# A helical minibinder against an E2 ubiquitin-conjugating enzyme

Our starting design is a 65-residue minibinder that lays its second and third helices against the target, a eukaryotic E2 ubiquitin-conjugating enzyme. Every structure and every effect on binding described here comes from computation, with no experiment behind it.

The target: MSTSVPQKALSKIATNRLHKELKEWENNPPAGFKHRPTDNLQRWIIEVSGAPGTLYANEQFQLQVDFPEHYPMEAPQVIFIHNPPFHPHVYSNGHICLDILYDSWSPAMTVSSICISILSMLSSSTVKMRPPDNDRYVRNCRNGRSPKDTRWWFHDDKV

The starting binder: PLTRPVPREEAFRMLEGFMASDDEYLRDLGRQIYDLFAGGEMSLDLVNPYLRVFDKFARYVAAAQ

The two are predicted to dock like this:
């Protein structure tokens, strides 16, 4: 996993797309989510409220969304920061095993649709646990590997 | 499958298809690429990766039918 320092500046297309998405969030924010304003368009911090009637009711989480230069042609990097929820598809380092962030990404998807999918993933769980390979996965990430390099687990689940 | 660079004439036709999409974000993306390409601000080499991704997406949707 490289640091954020070498990340390239947003393309004109990415900048225009994100301004459009921000305007939509101002007018019609998705229920259960709050975008925290920053001076960095390339990184969004989003507060997630666990849905009522789920294992995560009354819990709050934070997502960090980092946009690549050519967003939306490539998916953004989306992780939980600080205290990631215990969930079979959420690693203790905040990485999320969800196929729309990788092989199933589409340029028609938005930050809002990503957020809704993540909340749906959380809300559908009947258990609070880490993925079975959590310790191995997190150890490999400390050795500089990125979420895109650990694709083999996400083929077992197409959520 | 789209394995070769798309010639300029075909690139314009594909971009016009995206601009006719039912999806607001795809229409906007297609419009932006079209305008930059037609105005000379985006070369064919820069347009082609976008077309390859859209072509892959179109095939994926068709295969799911």
């Amino acid at each position: 996993m490289s640091t954020s320092v070498p990340q390239k500046a947003l393309s004109k297309i990415a900048t225009n797309r994100l301004h459009k998405e921000l305007k939509e969030w101002e007018n019609n924010p998705p229920a259960g989510f709050k975008h925290r304003p920053t001076d960095n368009l390339q990184r969004w911090i989003i507060e997630v409220s666990g849905a009522p009637g789920t294992l995560y009711a009354n819990e709050q989480f934070q997502l960090q969304v980092d946009f690549p230069e050519h967003y939306p042609m490539e998916a953004p990097q989306v992780i939980f920061i600080h205290n990631p929820p215990f969930h079979p598809h959420v690693y203790s380092n905040g990485h999320i095993c969800l196929d729309i962030l990788y092989d199933s990404w589409s340029p028609a998807m938005t930050v809002s649709s990503i957020c809704i999918s993540i909340l749906s993933m959380l809300s559908s769980s009947t258990v609070k646990m880490r993925p079975p390979d959590n310790d191995r996965y997190v150890r490999n990430c400390r050795n500089g590997r990125s979420p895109k390099d650990t694709r083999w687990w996400f083929h077992d689940d197409k959520v | 499958p789209l394995t070769r660079p798309v010639p300029r004439e075909e690139a314009f036709r594909m971009l016009e298809g995206f601009m006719a999409s039912d999806d607001e974000y795809l229409r906007d993306l297609g419009r932006q690429i079209y305008d930059l390409f037609a105005g000379g601000e985006m070369s064919l080499d820069l347009v082609n990766p976008y077309l390859r991704v859209f072509d892959k997406f179109a095939r994926y949707v068709a295969a799911a039918q």

Binder helix 2 runs alongside a target helix. The binder's E24 forms a salt bridge with target K20, its Q32 hydrogen-bonds to target N16, and its L36 rests on target I13. Binder Y25 lies against that helix too, while binder L26 and L29 reach two target loops, one carrying P107 and A108, the other P72 and M73. From helix 3, the binder's Y50, V53 and F54 gather around target M73, and its F57 meets target S106.

## Tyrosines facing the target helix

We begin with Y50I, in binder helix 3, which is predicted to impair binding. The tyrosine spans target I13 and M73, and with isoleucine the binder can no longer be placed reliably. A shorter, branched side chain may be unable to cover both hydrophobic residues, so we keep the tyrosine.

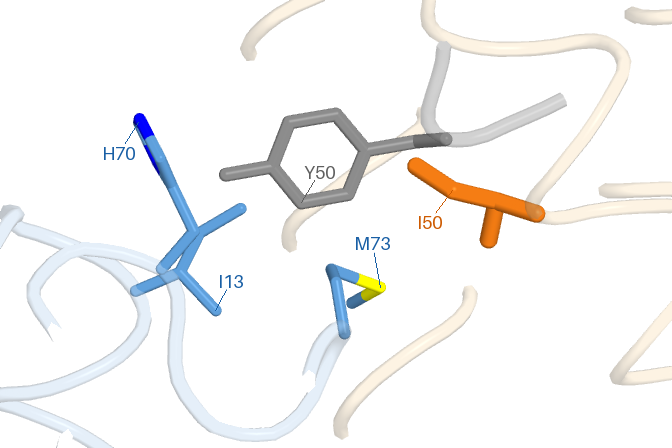
Y50I near target I13, H70 and M73, with the old side chain in gray, the new one in orange and target residues in blue. Dashes in these pictures mark polar contacts in a single prediction; a bond that most other predictions lack is treated as absent in the text.

Y25F, in helix 2 of the starting design, is also predicted to be harmful. The tyrosine lies against target R17, K20, E21 and T110, whereas the phenylalanine variant yields no trustworthy model of the complex. Only a hydroxyl has gone, which suggests that a wholly nonpolar ring suits these polar neighbours poorly.

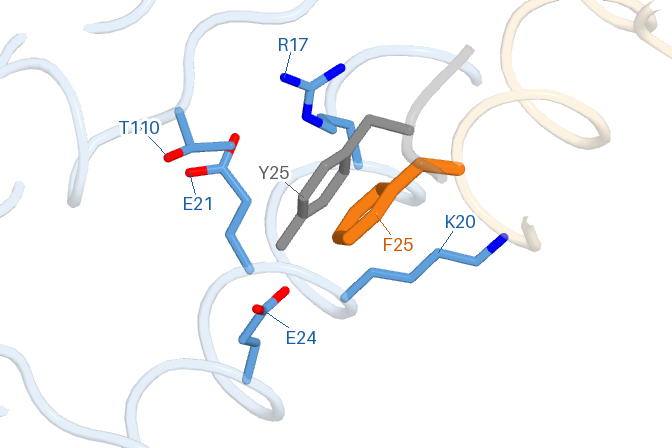
Y25F with the target's R17, K20, E21, E24 and T110.

## Around the target's M73 and P107 loops

Now take Y60R, toward the end of binder helix 3. It is predicted to improve binding over the start. The tyrosine has no consistent partner, while the arginine brushes target S104, W105 and S106. Its long, flexible side chain plausibly brings hydrogen-bond donors within reach of that loop. This variant becomes the best design so far.

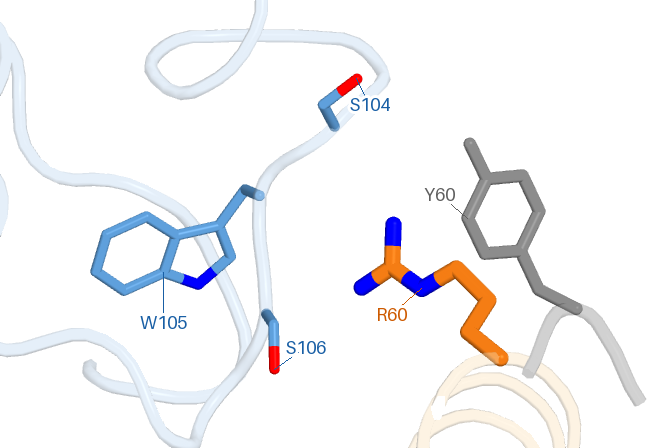
Y60R beside target S104, W105 and S106.

On that background, F54L in helix 3 is predicted to improve binding greatly. The phenylalanine, which in this design leans on target P107, gives way to a leucine against target M73. Other contacts shift too: binder Y50 gains target H70, binder Y25 trades target K20 and E21 for A108, and binder E24 loses its packing against target K20. Perhaps the smaller side chain lets both helices settle more comfortably. We carry F54L forward with Y60R.

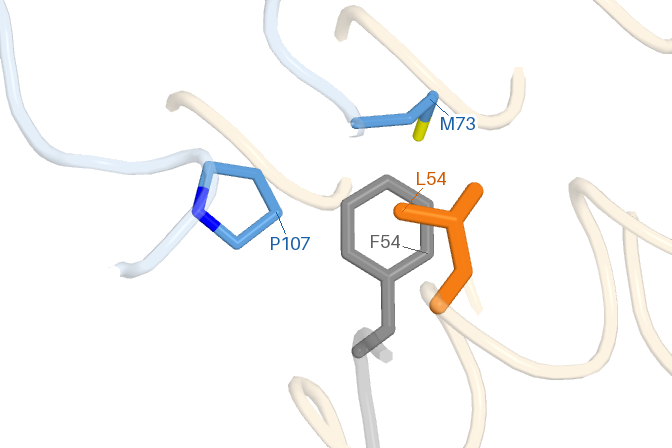
F54L with target M73 and P107.

Back in helix 2, the substitution Y25T is predicted to be helpful. By now the tyrosine contacts target R17 and A108, and threonine instead sits against target P107 and A108. A compact side chain may fit this loop better. Threonine also keeps a hydroxyl, which phenylalanine lacks, although no hydrogen bond is seen and the two were tried on different backgrounds. Y25T joins the best design so far.

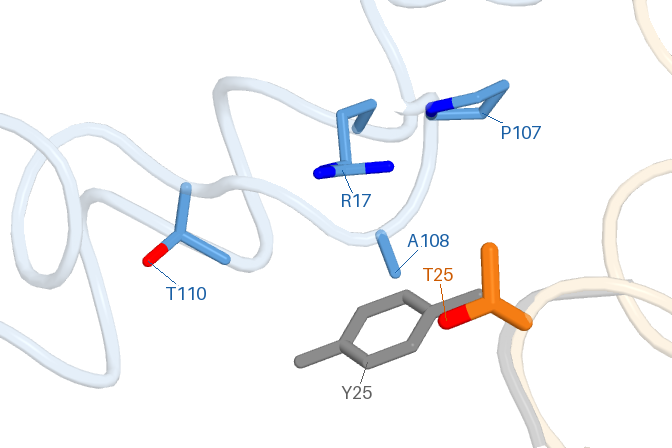
Y25T among target R17, P107, A108 and T110.

What about L54H? Compared with that design, it is predicted to impair binding severely. The binder's leucine rests on target M73, and with histidine no dependable binding arrangement emerges. A likely reading is that a polar ring is costly to bury beside methionine. Leucine stays.

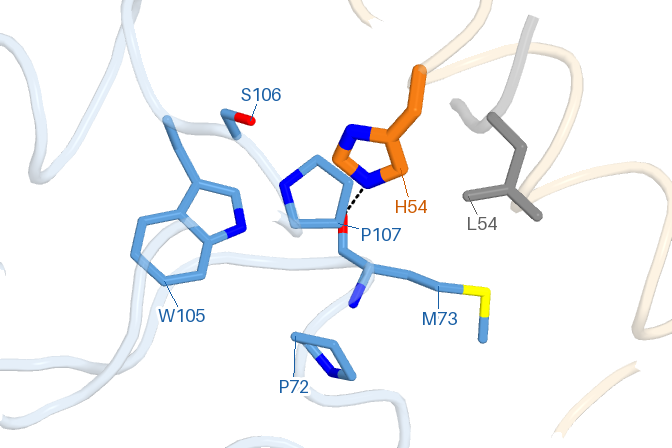
L54H with target P72, M73, W105, S106 and P107.

## The rim of the interface

E24W, in binder helix 2, is predicted to leave binding about the same. The glutamate's salt bridge to target K20 disappears and the tryptophan finds no lasting partner, while binder P49 picks up a contact with target F154. Either the salt bridge is worth little or the new contact offsets its loss. We keep E24.

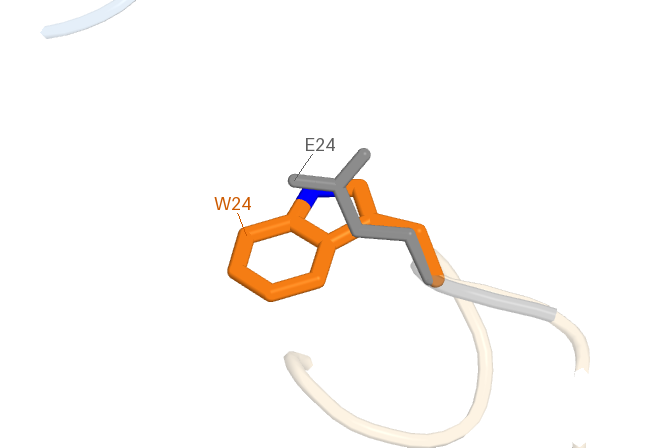
E24W, with the old binder laid onto the new pose and no target residue near enough to draw.

Reversing a charge in helix 3 with K56E is predicted to be harmless. The lysine only grazes target D103, and the glutamate makes no regular contact. Opposite charges can attract, but this lysine and aspartate seem too loosely paired to matter. The substitution is not carried forward.

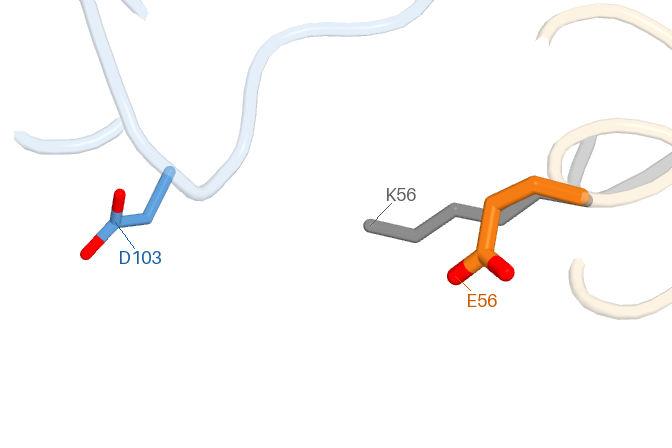
K56E near target D103.

Earlier in the same helix, L46F is predicted to impair binding. The leucine makes glancing contact with target H70, and the phenylalanine does not hold on to the target anywhere. So small a change in contacts does not really explain the result. L46 remains.

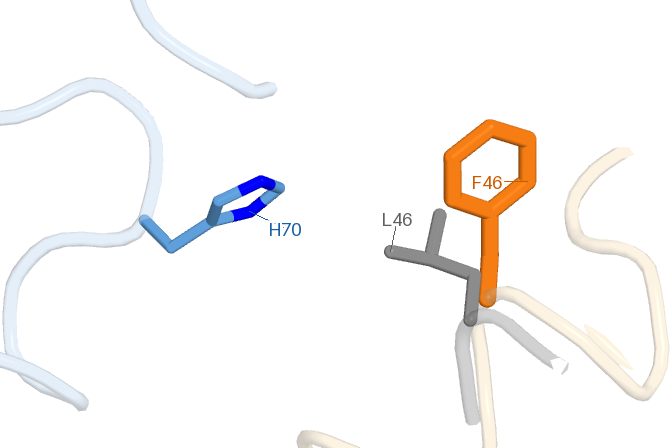
L46F near target H70.

With A64Q, at the binder's C-terminal end, the prediction is essentially unchanged. Neither alanine nor glutamine engages the target consistently, so the added amide presumably just meets solvent. We stay with alanine.

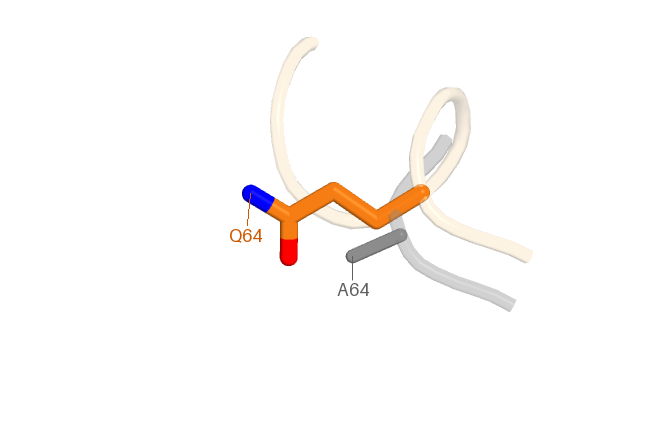
A64Q, with no target residue close enough to show.

## The middle of helix 3

The V53R variant is predicted to bind less well than the best design so far. Valine sits against target M73. Arginine keeps that contact and adds packing and a salt bridge with target E74, while binder R60 gains a hydrogen bond to the backbone of target D103. Those additions do not account for the outcome, but the cost of putting a bulky, charged group into a hydrophobic cluster may outweigh them. We retain valine.

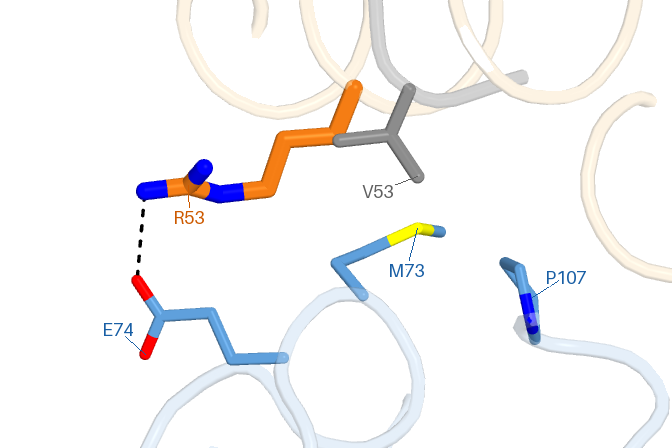
V53R with target M73, E74 and P107.

K56Y is predicted to be neutral. The lysine's faint contact with target D103 goes, and the tyrosine establishes nothing stable in its place. Positive, negative and aromatic side chains thus fare alike here, which suggests that this binder position contributes little. K56 stays.

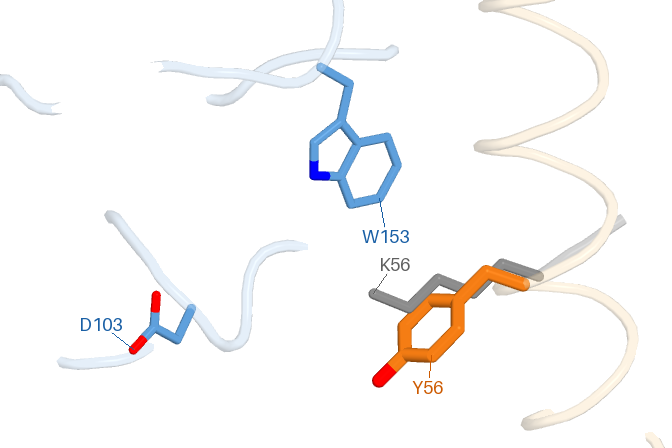
K56Y with target D103 and W153.

## In and around the I13 and M73 patch

In binder helix 2, L29M is predicted to be harmless but brings no gain. Leucine covers target P72 and M73, and methionine covers both while also reaching target I13. Either hydrophobic side chain appears adequate, with methionine's extra reach possibly offset by the cost of ordering a more flexible chain. We keep leucine.

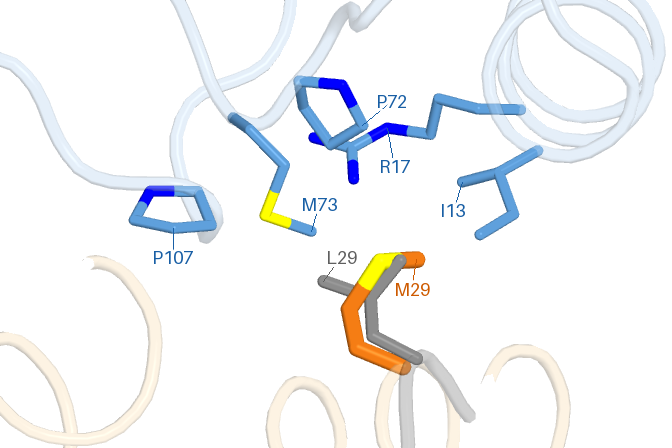
L29M among target I13, R17, P72, M73 and P107.

One turn along, Q32L is predicted to be harmful. The glutamine lies against target I13 and hydrogen-bonds to target N16. Leucine touches both, but its side chain cannot form that bond. We can infer that the amide is useful where hydrophobic surface meets a polar residue, and Q32 is retained.

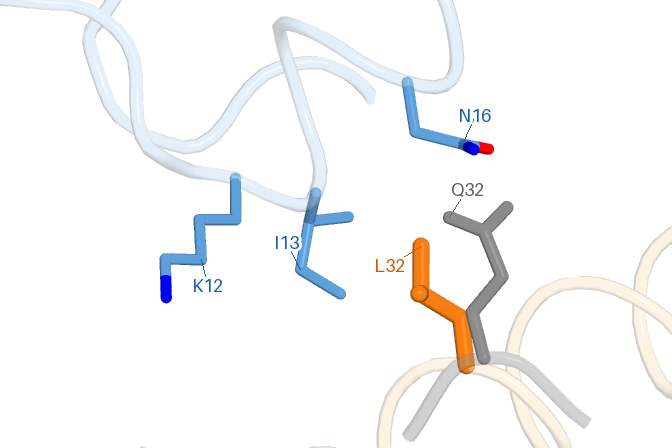
Q32L beside target K12, I13 and N16.

Returning to helix 3, Y50R is predicted to impair binding. In the best design so far, the tyrosine contacts target I13, H70 and M73 and hydrogen-bonds to H70. Arginine still bonds to H70 and touches M73, but loses I13. Together with Y50I, this suggests that the site favors tyrosine's broad ring, which spans the target's helix and loop. Tyrosine stays.

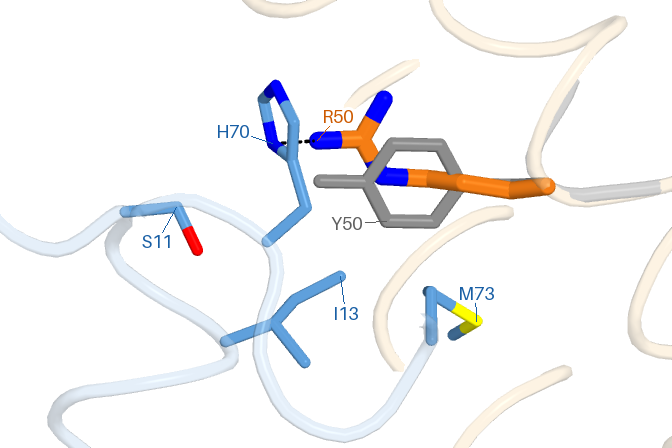
Y50R with target S11, I13, H70 and M73.

Two residues along the binder, R52M is predicted to make no real difference. Neither side chain has a persistent contact with the target, which probably explains why the charge is dispensable. The substitution is not kept.

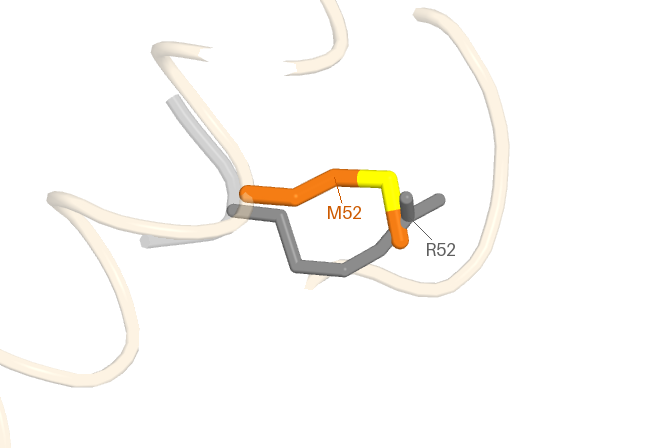
R52M, with no target residue within drawing range.

## The whole interface

The best design overall combines Y60R, F54L and Y25T. It is predicted to bind far better than the start, and its interface is modelled with confidence.

Its sequence: PLTRPVPREEAFRMLEGFMASDDETLRDLGRQIYDLFAGGEMSLDLVNPYLRVLDKFARRVAAAQ

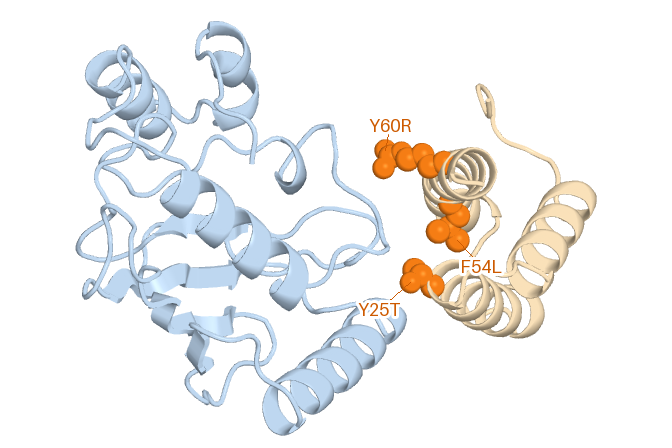
The final complex, with the target in pale blue, the binder in pale orange and the side chains from Y25T, F54L and Y60R as orange spheres.

So what does this target want from a binder? The predictions favor well-fitted hydrophobic cover over target I13, P72 and M73. The binder's I33 and L36 lie on I13, while its L29, V53 and L54 surround M73. At binder position 54, leucine is strongly preferred to phenylalanine or histidine, whereas position 29 accepts leucine or methionine.

Beside that patch, they favor side chains that both pack and hydrogen-bond: binder Y50, bonded to target H70, and binder Q32, bonded to target N16. At the other target loop, a small threonine at binder position 25 joins binder F57 against P107 and A108, and an arginine at binder position 60 bonds to the backbone of target W105 in the final model.

Binder positions 24, 52, 56 and 64 tolerate the substitutions tried. The predictions argue against putting histidine at 54 or arginine at 53, giving up the tyrosine at 50 or the amide at 32, and placing phenylalanine at 25 or 46. They favor side chains whose size and polarity match the local surface, even over ones that make more contacts.